A phenylalanine on a beta strand sits in the middle of this binding site, flanked by leucines, with charged residues and loops around the rim. It belongs to a ThiS family protein from Planctomycetaceae, the target of the 124-residue nanobody whose variants are compared here. All structures and changes in binding were computed, and none was measured.

Target sequence: MPIHVELFGIPRQRAGVKELDVTAGDLQSLLLAIGRELPQLLDVCLDHDGRLKSGYLANINGRAFVTAAETPLTDGDNVLILSADAGG

Starting nanobody: EVQLVESGGGVVQPGGSLRLSCAASGFTISNYWMYWYRQAAGIERELIAAIFDGNRTFYVDSVKGRFTISRDNSENTMYLQMNSLRAEDTGLYYCARSEGQRYDRDSIHYVDSWGQGTLVTVSS

In the starting model, the binder's W33, Y35, L47 and F52 surrounded that phenylalanine, target F65. CDR2 reached toward target L80 to D85, while CDR3 ran alongside target A64 to A68.

Introducing F58Y and I108F was predicted to lower binding sharply. In CDR2, F58 had rested on target F8, L80 and L82; in CDR3, I108 had touched target V66 and A68. The variant could not be placed reliably. A hydroxyl on a greasy patch or an oversized ring could have been responsible, and the starting design was kept.

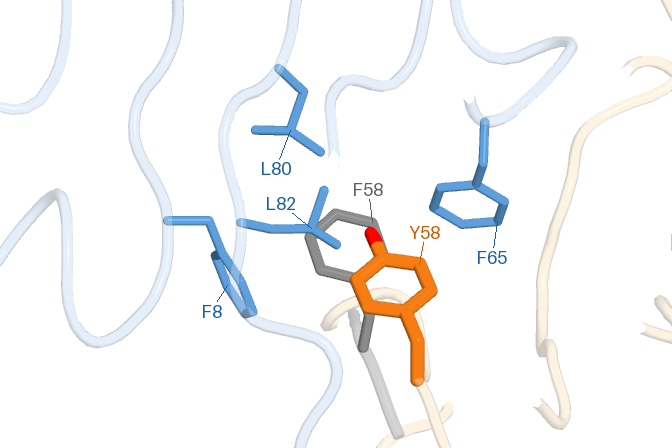
F58Y near target F8, F65, L80 and L82, with the old side chain gray, the new one orange and target residues blue. Here and below, any dashes link polar atoms that lie close in one sampled model; only those that persist from model to model count as bonds in the text.

For I108V with Y110E, both in CDR3, the prediction was enhanced binding. The smaller valine kept target V66 but let go of A68, and glutamate lay against target A64 as tyrosine had. Its negative charge may have suited nearby target R63, though neither mutation was tested alone. This became the best design so far.

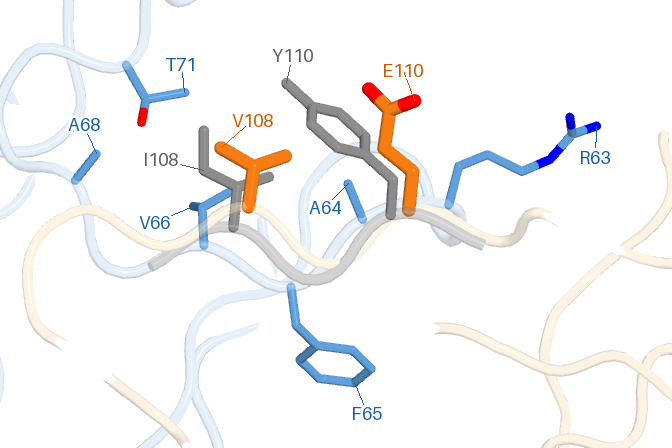
I108V and Y110E near target R63, A64, V66 and A68.

Predicted affinity after adding T57I and Y103L to that design was greatly reduced. T57 in CDR2 had shared a backbone hydrogen bond with target D85, and Y103 in CDR3 had leaned on target L57. With no dependable model of the complex, the cause remained open.

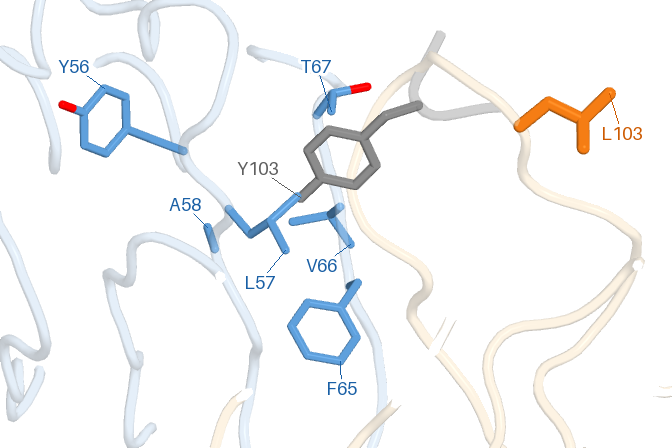
Y103L, laid onto the earlier design's pose, near target L57, F65 and T67.

Introducing R56W was expected to weaken binding severely. This CDR2 arginine had lain against target A84, and the variant found no convincing placement. A rigid indole may have fitted poorly where a flexible side chain had followed the target's loop.

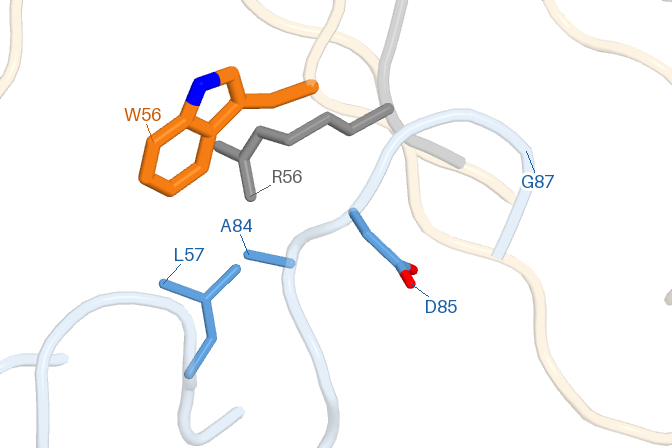
R56W near target L57, A84, D85 and G87.

The prediction for W33E with T57K was much weaker binding. W33 in CDR1 had covered target F65, and binder T57 had bonded to the backbone of target D85. The new contacts were uncertain, but trading an aromatic partner of F65 for a charge was plausibly costly.

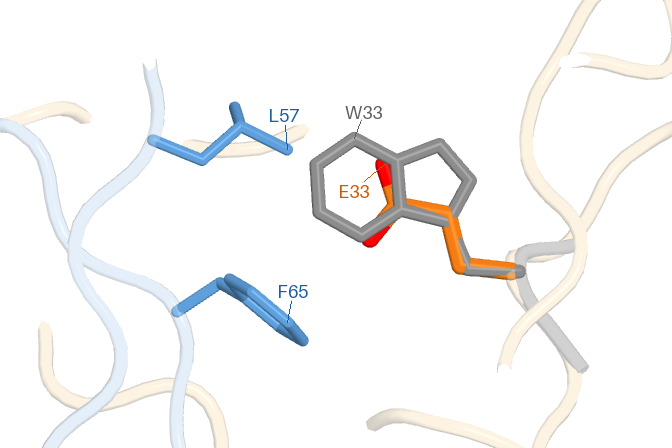
W33E, laid onto the earlier design's pose, near target L57 and F65.

Computed affinity after Y103L and S107Y, both in CDR3, fell steeply. Leucine lost tyrosine's contact with target L57, while Y107 preserved serine's hydrogen bonds to target T67. Farther away, binder L47 gained contact with target G62, but binder T57 and K64 both lost target D85, suggesting that the nanobody had shifted.

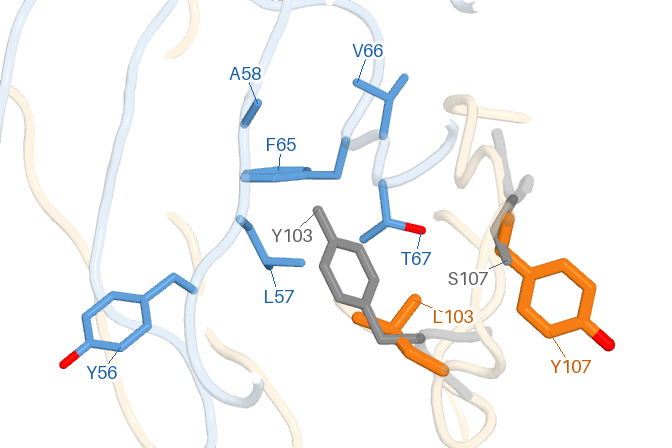
S107Y and Y103L near target L57, F65, V66 and T67.

Introducing T57R lowered predicted binding. The backbone bond to target D85 disappeared, along with the salt bridge from binder K64 to that residue and the contact of binder F52 with target A84. A side chain can matter even when the backbone makes the bond: compact threonine may have held the strand in position.

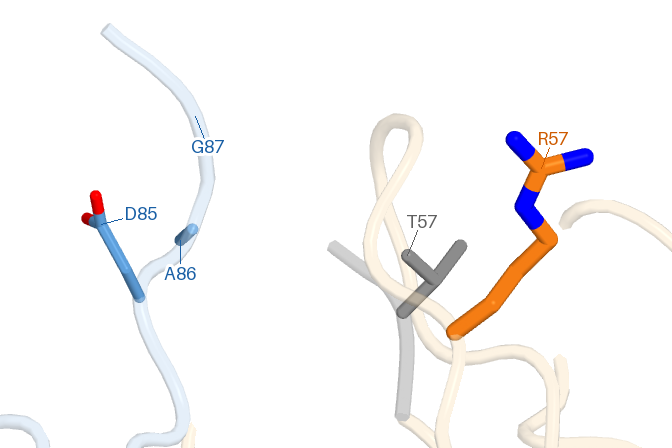
T57R near target D85, A86 and G87.

For R56D with T57N, the computed verdict was a large loss of binding. The original pair had met target A84 and D85; the variant gave no trustworthy arrangement. Repulsion between the new aspartate and target D85 was one possible reason.

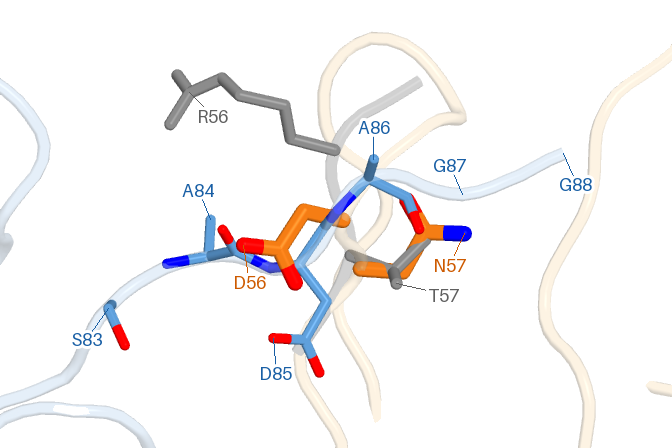
R56D and T57N, laid onto the earlier design's pose, near target S83 to G88.

Modelled affinity after W33M and Y103L was far lower. Leucine still reached target L57 this time, but methionine did not maintain tryptophan's contact with target F65, and binder F52 lost target L57. A new backbone bond between binder S107 and target A68 evidently did not compensate. The I108V and Y110E variant remained the best design so far.

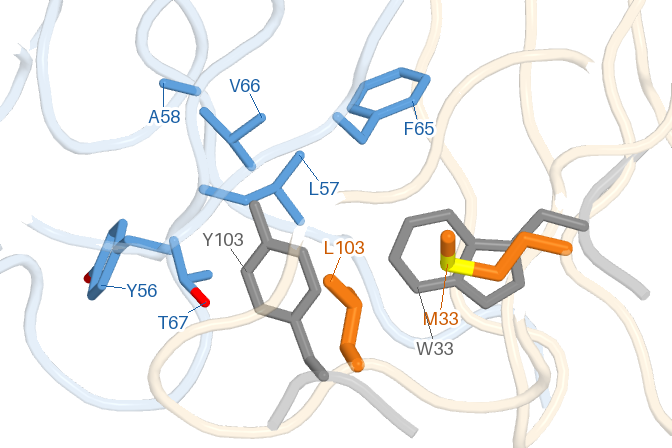
Y103L and W33M near target L57, F65 and T67.

Introducing H109M in CDR3 was predicted to raise binding. Methionine retained the backbone bond to target F65, though not histidine's packing against it in this model, and binder S107 gained a backbone bond to target A68. The flexible side chain may have helped CDR3 settle along the target strand. The mutation was carried forward.

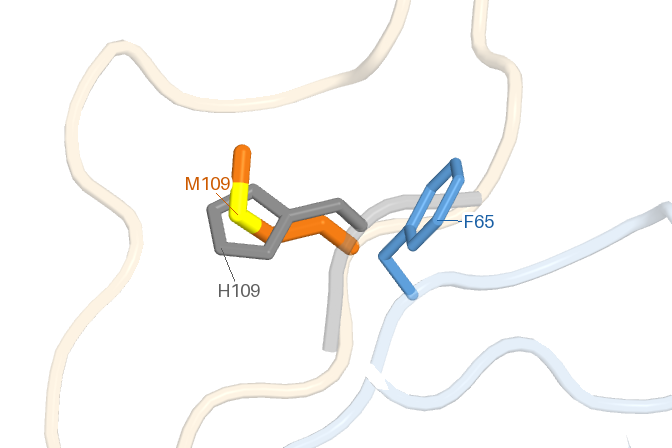
H109M near target F65.

The prediction for D104I with E110M, both in CDR3, was greatly reduced binding. Isoleucine kept the backbone hydrogen bond to target T67, and methionine rested on target A64, where glutamate had only grazed R63 and A64. Binder E44 and R56 gained contacts with target R63 and D85 respectively, but binder W33 lost target F65 and binder K64 lost its salt bridge. Those losses may have outweighed the gains.

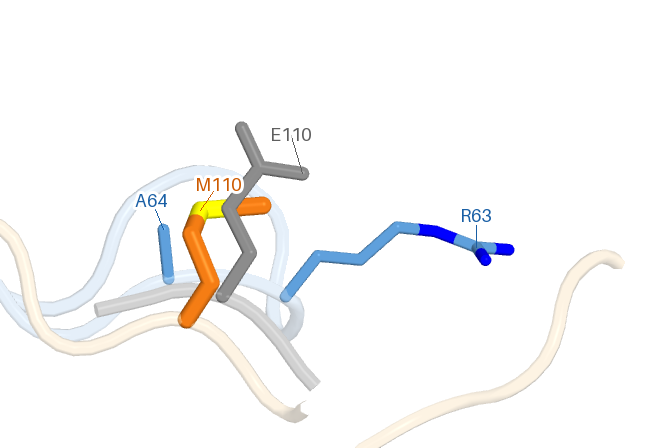
E110M near target R63 and A64.

Expected affinity after S107N dropped sharply. Serine had paired its backbone with those of target T67 and A68; asparagine lost that pairing, though it still hydrogen-bonded to T67. The binder also lost bonds to target D85 and G87, while its K64 turned to target G88. The larger side chain probably disturbed a close fit.

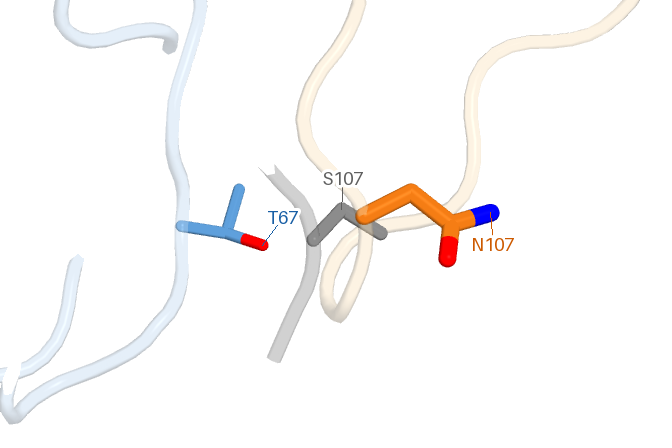
S107N near target T67.

Introducing R105K in CDR3 reduced modelled binding. Arginine had sat near the like charge of target R51, whereas lysine made a backbone hydrogen bond to target T67. That exchange looked favorable, so the contacts did not explain the result.

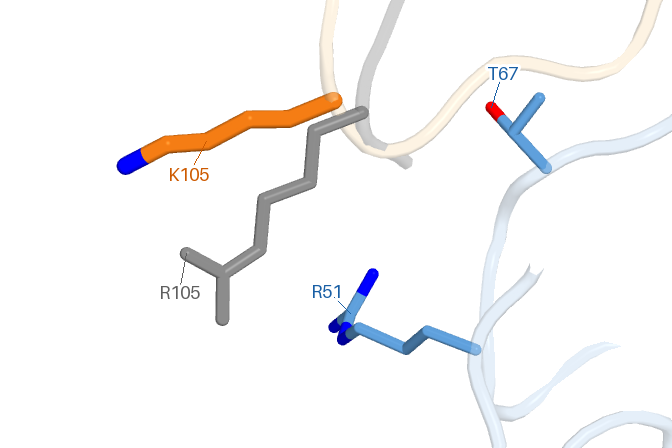
R105K near target R51 and T67.

For F52I with D104Y, the forecast was far weaker binding. F52 in CDR2 had spanned target L57, F65 and A84, and the backbone of binder D104 had bonded to target T67. No reliable complex emerged. Isoleucine may have been too short to replace the ring, although the tyrosine could also have contributed.

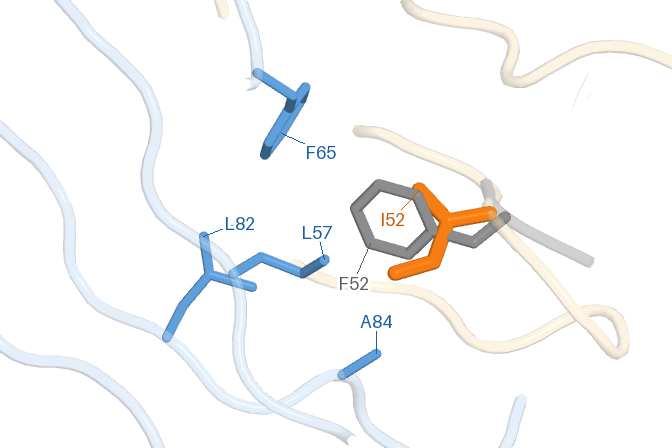
F52I, laid onto the earlier design's pose, near target L57, F65, L82 and A84.

Predicted affinity after G100A improved. Neither glycine nor alanine at this CDR3 position made lasting contact with the target, so the benefit was presumably indirect. Alanine restricts backbone motion and may have steadied the loop. This variant became the best design so far.

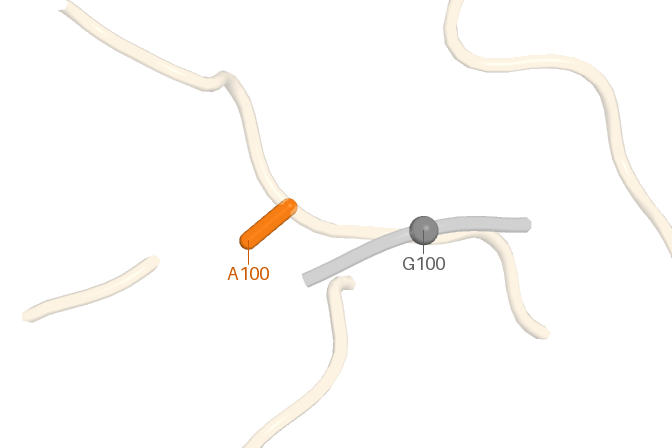
G100A, with the old binder laid onto the new pose and no target residue close enough to be drawn.

Introducing F52I and F58W was predicted to cut binding heavily. Between them, these CDR2 phenylalanines had covered target F8, L57, F65, L80, L82 and A84. The variant's position was unresolved; shrinking one side chain while enlarging the other probably spoiled the match to this hydrophobic surface.

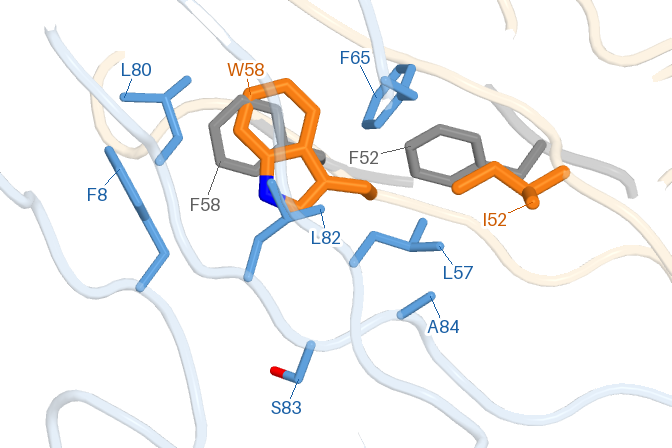
F58W and F52I near target F8, L57, F65, L80 and L82.

The computed verdict on M109H was much reduced binding. Both residues bonded to the backbone of target F65 and packed against it in these models, so the contacts offered no explanation. The direction agreed with the earlier comparison at this position, and methionine stayed.

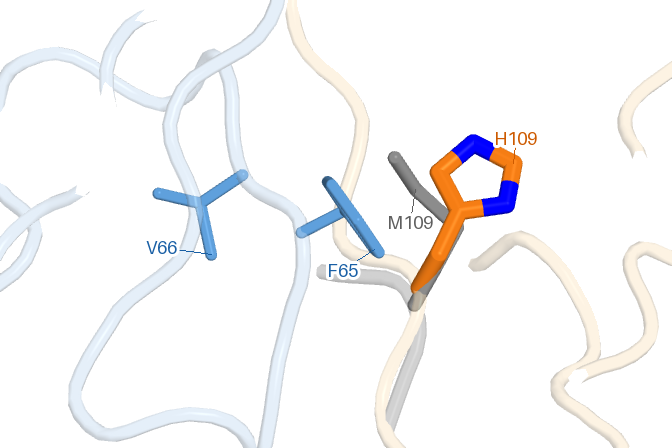
M109H near target F65 and V66.

The best design overall carried G100A, I108V, H109M and Y110E, and its predicted binding was far better than that of the start, with a confidently modelled interface.

Final nanobody: EVQLVESGGGVVQPGGSLRLSCAASGFTISNYWMYWYRQAAGIERELIAAIFDGNRTFYVDSVKGRFTISRDNSENTMYLQMNSLRAEDTGLYYCARSEAQRYDRDSVMEVDSWGQGTLVTVSS

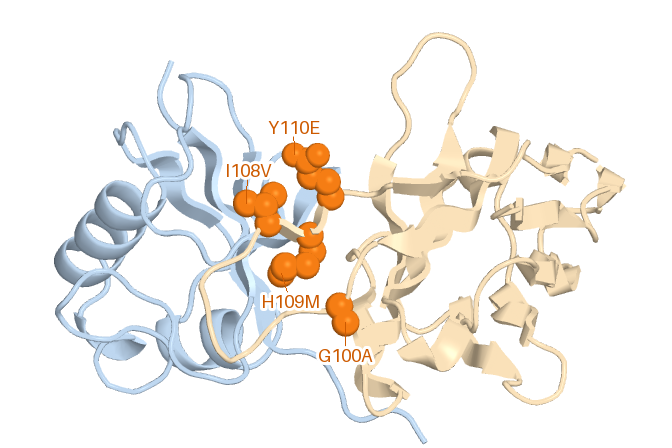
The whole final complex, with the target pale blue, the binder pale orange and side chains that differ from the start as orange spheres.

Against this target, the predictions favor an aromatic core on the binder: W33, Y35 and F52 around target F65, and F58 on target F8, L80 and L82. Beside it, they favor a CDR3 that pairs its backbone with target F65 and T67, using a small serine at 107 and methionine at 109. Alanine is preferred to glycine at 100 and arginine to lysine at 105, while V108 and E110 are supported as a pair. At the rim, binder R56 and T57 follow target A84 and D85, and binder D61, K64 and D106 form salt bridges with target R12, D85 and R51 respectively, although those bridging residues were never varied.

The predictions argue against a larger side chain at binder position 107, histidine at 109, tryptophan at 56 and arginine at 57. Every variant that replaced binder W33, F52, F58 or Y103 also fared far worse, always with a second mutation present, so the cautious choice is to leave those rings in place.